The target is a bacterial four helix bundle protein.

Target sequence: MQTQNNKKKDIKQRTFEFSLKIIQFISKLPSQKIYWSLGDQLLRSGTGIGANIIEGQGSSSKKEFINFIRIAFKSAKETEYWLKLFKESKLTTNSELDILVQESIEITKILNSSILTLKANNK

Starting binder sequence: SKKKKKKKEEKEKEEIDMFFQFMNLFLQFGSSKNPMGQKVYQTAQQISSELLNGGDSKKIKRKLKKLLRKAKVVEEEEEEEEEEEQ

Here is the predicted structure of the unmutated complex.
Amino acid sequence: MQTQNNKKKDIKQRTFEFSLKIIQFISKLPSQKIYWSLGDQLLRSGTGIGANIIEGQGSSSKKEFINFIRIAFKSAKETEYWLKLFKESKLTTNSELDILVQESIEITKILNSSILTLKANNK
Amino acid sequence: SKKKKKKKEEKEKEEIDMFFQFMNLFLQFGSSKNPMGQKVYQTAQQISSELLNGGDSKKIKRKLKKLLRKAKVVEEEEEEEEEEEQ
């Protein structure tokens, strides 16, 4: 009952879970070239969000941390684009895609809020 | 000097850890429909901005502790409301 809500409260865990869902989604795609090509792009950008947040945790300066968060944000925007492309092209139609689209929008909002705070203070 | 560099790195690491806690508050309350949840979100933005502007880390850490306690109370209220709607 309690584990899913607790994971949603931690950005590191939430983006890790998102990466797992991206992997699961891609693993179910048909093996035709169009799916493989788009899936590869989605895989790299989607898993890159959490990877950059974790690298930011290992930072030794605020400047280094900010850079990793900016990269994570850019990866989130790219992921949102690939997921919407899958949805609007109708290459696949399932409820898992709709969940991923919504989650990517929420992750993007969180990262955007973090970047806006950092930008306003580092001008 | 090595000692001064190490102390600066330790301070920066503590500040980065606080930023993750602010990010988790943004995650939890940024889309909250509860007015108290939105207030937690706005307060987190204000305090994190103070940290970036070179505010006193000790004072900010105390403010963050108070905010986290409030966030837990608001979280419990929001969970009860969601269960009632189901």

All structures and binding effects described here are computed estimates, and none has been tested experimentally.

## Variant 1: E12M and I16F

Making E12M and I16F together in the binder's first helix is predicted to weaken binding. In the starting design, E12 rests against target S61 and K62 and hydrogen bonds to the K62 backbone, while I16 touches target S59 and F65. The model cannot place the variant reliably. Lost polarity or added bulk could be responsible, and the starting design remains the current lead.

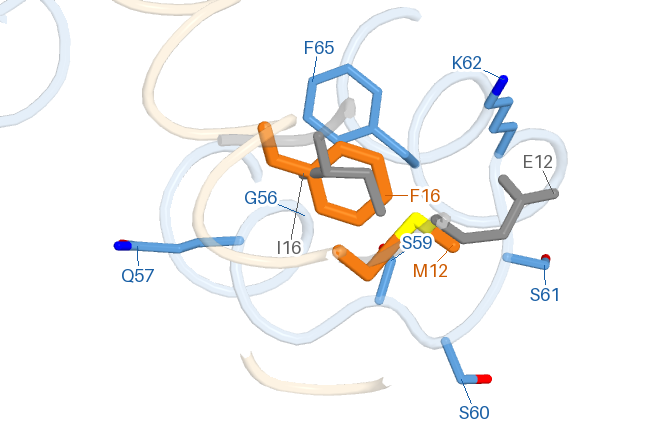
E12M and I16F near target S59, S61, K62 and F65, with old side chains in gray, new ones in orange and target residues in blue. Only one of the repeated predictions is pictured each time, with dashes for its possible hydrogen bonds; the text goes by what most predictions agree on, which may be fewer bonds.

## Variant 2: L52M

L52M, in the binder's second helix, is predicted to strengthen binding. The leucine lies against target T117, L118 and N121. Methionine gives up T117, keeps the other two and reaches target K62, while its backbone hydrogen bonds to N121. A longer, flexible hydrophobic chain probably spans this site better. This becomes the current lead.

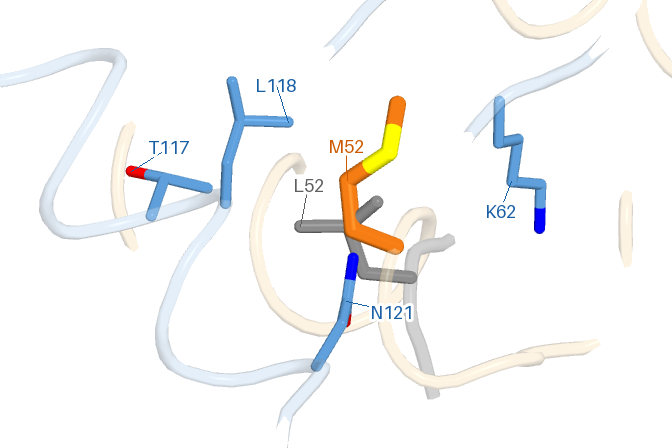
L52M with target K62, T117, L118 and N121.

## Variant 3: L27T and E75W

The variant with L27T in the first helix and E75W in the third ranks lower. L27 touches target K8, K9, I11, R14 and I110, whereas threonine reaches only I110. Tryptophan lies against target K7 and K8 but cannot form the salt bridge that E75 makes with target K9. Binder N24 also loses touch with that lysine. Either replacement could be costly, and neither is kept.

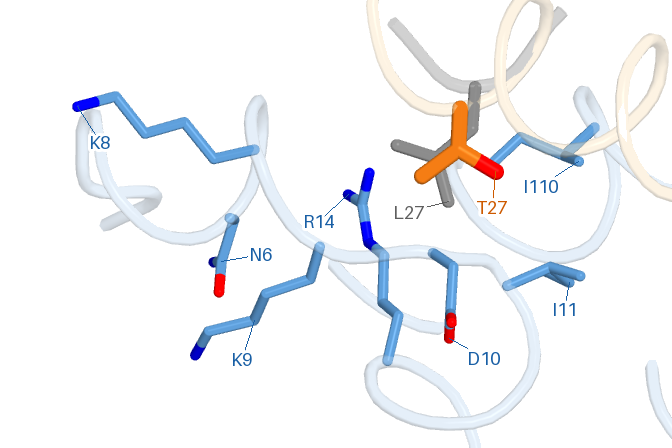
L27T with target K8, K9, I11, R14 and I110.

## Variant 4: I16V and E75Y

Combining I16V with E75Y is expected to reduce affinity sharply. Valine shortens the side chain that meets target S59 and F65, and tyrosine removes the charge that pairs with target K9. No dependable complex emerges, so the new contacts are unknown and the current lead stands.

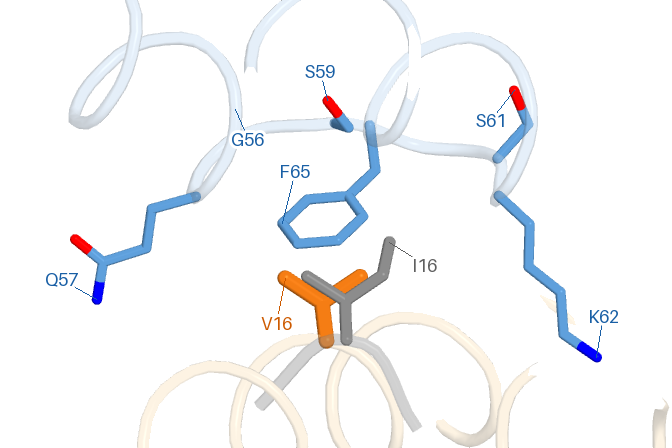
I16V with target S59 and F65.

## Variant 5: F19Y and N24R

With F19Y and N24R in its first helix, the binder is much less likely to bind, by the model. F19 sits against target F65, S114, T117 and L118. N24 touches target K9 and D10 and hydrogen bonds to the I11 backbone. The variant's placement is too uncertain to interpret. A hydroxyl may suit the largely hydrophobic site poorly, or arginine may clash with a lysine-rich stretch of the target. Both are dropped.

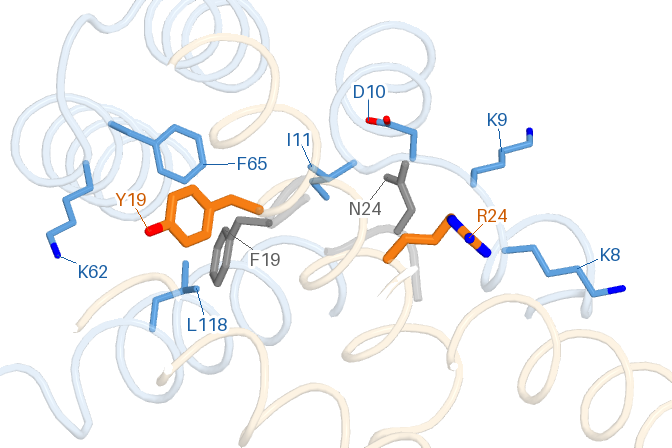
F19Y and N24R with target K9, D10, I11, F65 and L118.

## Variant 6: E15D and L27A

E15D and L27A, both in the first helix, are together predicted to boost binding. Aspartate preserves the contact and salt bridge with target K62, while alanine retains only target I110 from the leucine's broad patch. Elsewhere, binder E12 gains a salt bridge to K62, binder E75 switches from target K9 to K8, and binder N24 loses K9.

Alanine keeps the same lone contact that threonine did, so the leucine's wider reach appears dispensable. The rearranged charge pairs may explain the gain, though neither replacement can be credited alone. Both enter the current lead.

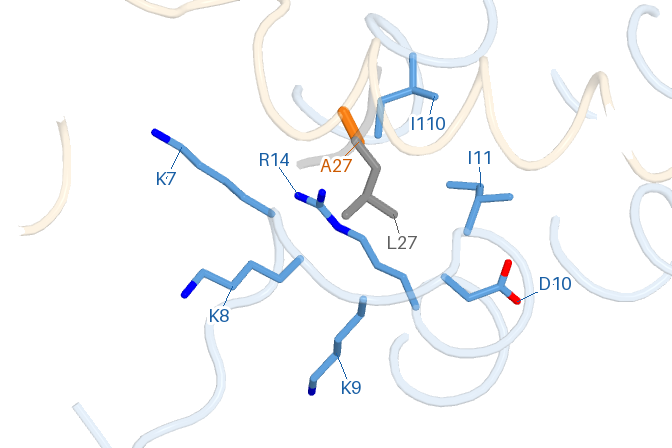
L27A with target K8, K9, I11, R14 and I110.

## Variant 7: K13H and D15W

Pairing K13H with D15W in the first helix is predicted to diminish binding. Neither residue at position 13 makes a lasting target contact here. Tryptophan touches target K62 and F65 but forfeits the aspartate's salt bridge, and binder E12, L51 and M52 also lose interactions with K62. New hydrogen bonds to target R14 and E106 apparently do not compensate, which suggests that acidic partners for K62 matter. The current lead is unchanged.

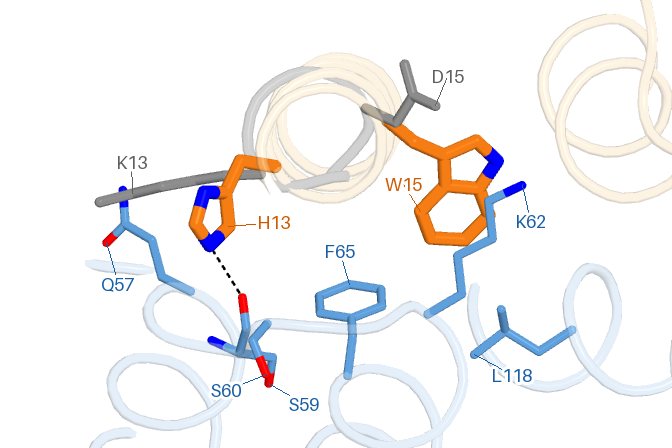
K13H and D15W with target S60, K62 and F65.

## Variant 8: E12R

E12R on its own is expected to reduce affinity. The glutamate contacts target S61 and K62, engaging the latter through both a salt bridge and a backbone hydrogen bond. Arginine loses all of this and only grazes target S60, from which binder E9 also detaches. A long, positive side chain seems ill suited beside a lysine, and it is not retained.

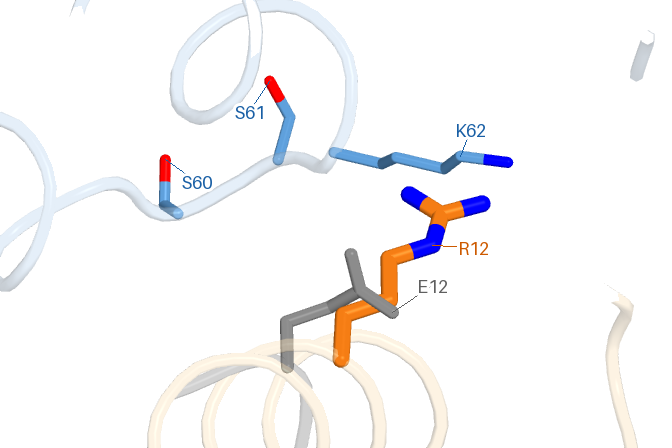
E12R with target S60, S61 and K62.

## Variant 9: E12Y and N24Y

The double replacement E12Y and N24Y ranks far lower. It puts bulky rings at two polar anchors: E12 at target S61 and K62, and N24, which hydrogen bonds to target D10 and the I11 backbone. The model finds no convincing arrangement, so the damage cannot be assigned to either site. The current lead stays.

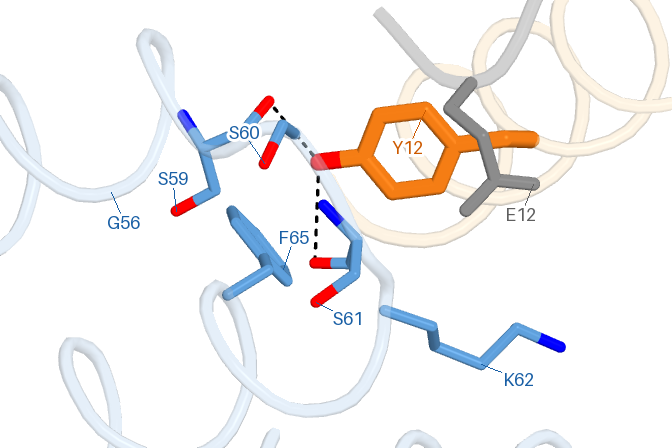
E12Y with target S60, S61 and K62.

## Variant 10: E12D and Q45M

Introducing E12D in the first helix and Q45M in the second is expected to enhance affinity. Aspartate loses the salt bridge to target K62 but keeps the backbone hydrogen bond and the contacts with S61 and K62. Where glutamine only brushes target S113 and T117, methionine settles against both and adds L116. That hydrophobic coverage is a plausible benefit, although the two effects are not separated. The pair is carried into the current lead.

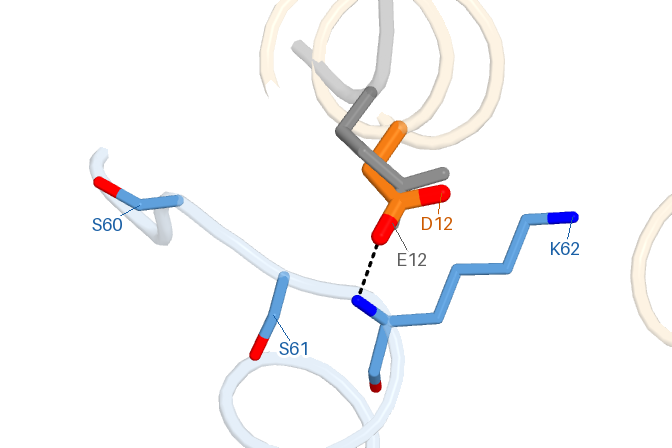
E12D with target S60, S61 and K62.

## Variant 11: M45S

M45S leaves the binder less likely to bind, by the model. Serine trades the methionine's packing against target S113, L116 and T117 for a hydrogen bond to T117, and binder S31 gains one to target E106. This single replacement suggests that covering the patch is worth more than those polar bonds, so M45 stays.

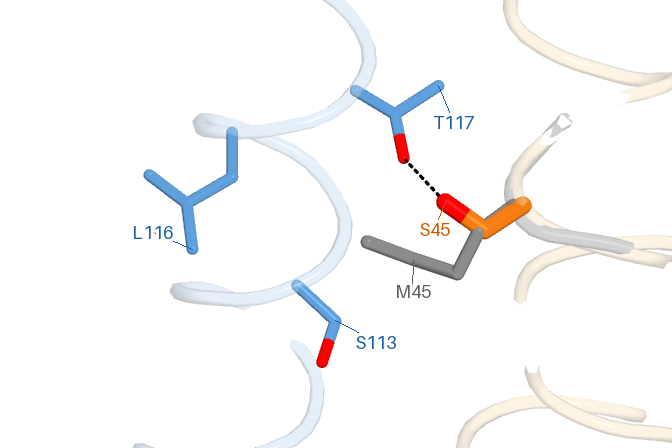
M45S with target S113, L116 and T117.

## Variant 12: S48Y

S48Y, in the second helix, is predicted to weaken binding greatly. Serine scarcely reaches target T117, while tyrosine presses against target S114 and hydrogen bonds to its backbone. Binder F19 and M52 pick up target K62 and I66, respectively, but binder D12 loses its hold on K62. The ring probably shifts the binder enough to disturb that anchor, and serine is kept.

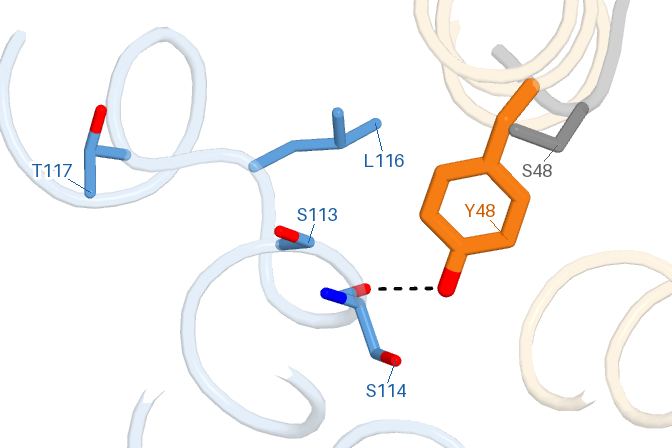
S48Y with target S114 and T117.

## Variant 13: E50Q

E50Q is predicted to leave binding essentially unchanged. Neither side chain at this second-helix position engages the target consistently, which may be why removing the charge matters so little. The current lead keeps E50.

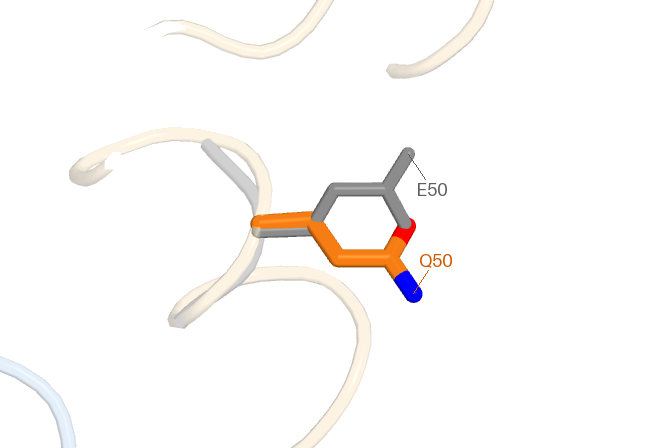
E50Q, with no target residue close enough to be drawn.

## Variant 14: I16T and E75A

A binder carrying I16T and E75A ranks lower. Threonine holds on to target F65 but loses S59, and alanine gives up the contact and salt bridge with target K8. Binder K13 also leaves target S60 for the backbone of Q57. Reduced packing and the missing charge pair are both plausible costs, and neither replacement goes forward.

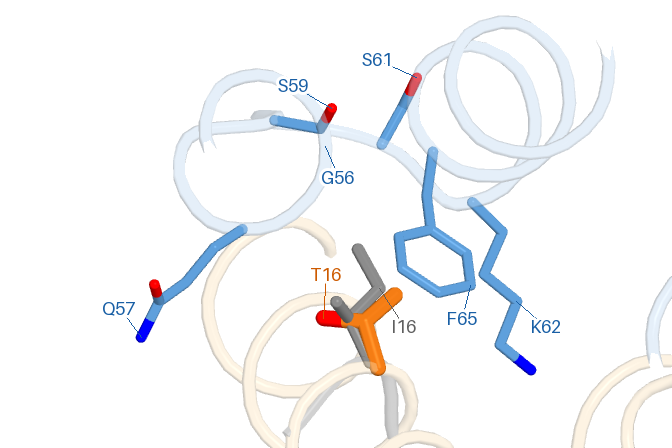
I16T with target Q57, S59 and F65.

## Variant 15: M23I and F26S

Together, M23I and F26S in the first helix are predicted to diminish binding. Isoleucine keeps the methionine's contact with target I11 and adds S114. The F26 ring covers target S113 and S114, whereas serine only skims I110 and S113. Among other shifts, binder M45 loses target L116 and binder M52 loses target F65. Removing the ring looks the likelier cause, though it is not tested alone. The current lead holds.

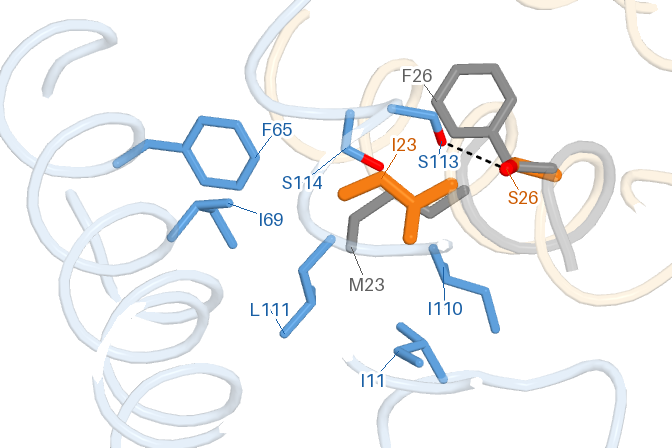
M23I and F26S with target I11, I110, S113 and S114.

## Variant 16: D12H and F19M

Affinity is expected to fall steeply with D12H and F19M. Histidine abandons the aspartate's hydrogen bond to target K62 and bonds instead to the backbone of S59, S60 and S61. Methionine keeps the phenylalanine's contact with target F65 but exchanges S114 for K62 and I66. Binder E9 and K13 both lose target S60. The first helix seems to sit less favorably despite its new hydrogen bonds, and both replacements are discarded.

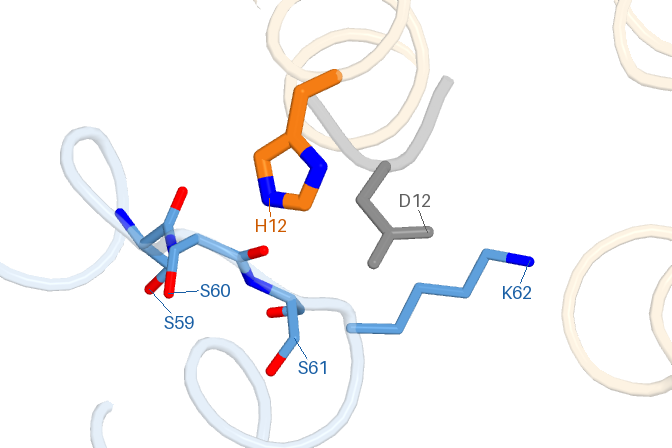
D12H with target S59, S60, S61 and K62.

## Variant 17: K13H and M52N

K13H combined with M52N is predicted to weaken binding. Histidine loses the lysine's contact with target S60. Asparagine hydrogen bonds to the backbone of target T117 and L118 and still touches L118, but no longer reaches K62 or F65 as methionine does. Binder D15 and L51 also lose interactions with K62. A short polar residue probably fills this site poorly, although K13H may contribute. Neither is adopted.

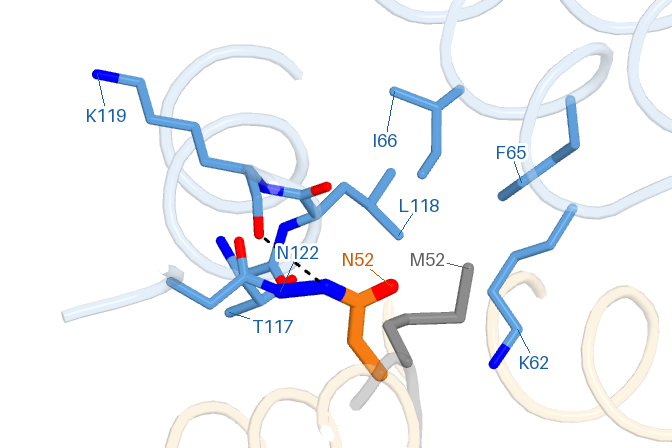
M52N with target K62, F65, T117 and L118.

## The resulting design

Variant 10 is the best overall, carrying E12D, E15D, L27A, Q45M and L52M. It ranks far higher than the starting design, and its interface is modeled with confidence.

Final binder sequence: SKKKKKKKEEKDKEDIDMFFQFMNLFAQFGSSKNPMGQKVYQTAMQISSELMNGGDSKKIKRKLKKLLRKAKVVEEEEEEEEEEEQ

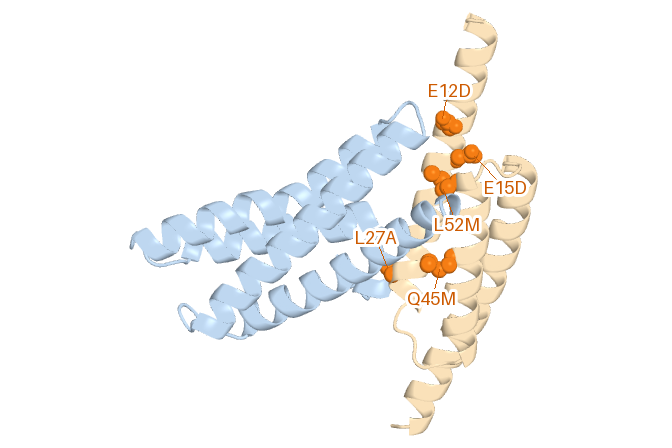
The final complex, with the target in pale blue, the binder in pale orange and side chains that differ from the start as orange spheres.

The predictions favor a hydrophobic center, with binder I16, F19 and F20 around target F65, F20 and M23 on target I11, and F26 over target S113 and S114. F20 is never varied, so its role rests on contacts alone. Methionine suits binder position 45, against target L116 and T117, and position 52, against target K62, F65 and L118. Alanine appears sufficient at position 27.

Around that center, the model prefers acidic residues at binder positions 12 and 15 beside target K62, and at 75 near target K8. It also favors keeping binder N24, which hydrogen bonds to the target I11 backbone, though positions 15, 24 and 75 are only changed alongside other replacements. The predictions argue against a positive charge at position 12, a bulky ring at 48, and trading hydrophobic coverage for small polar side chains, even when those add hydrogen bonds.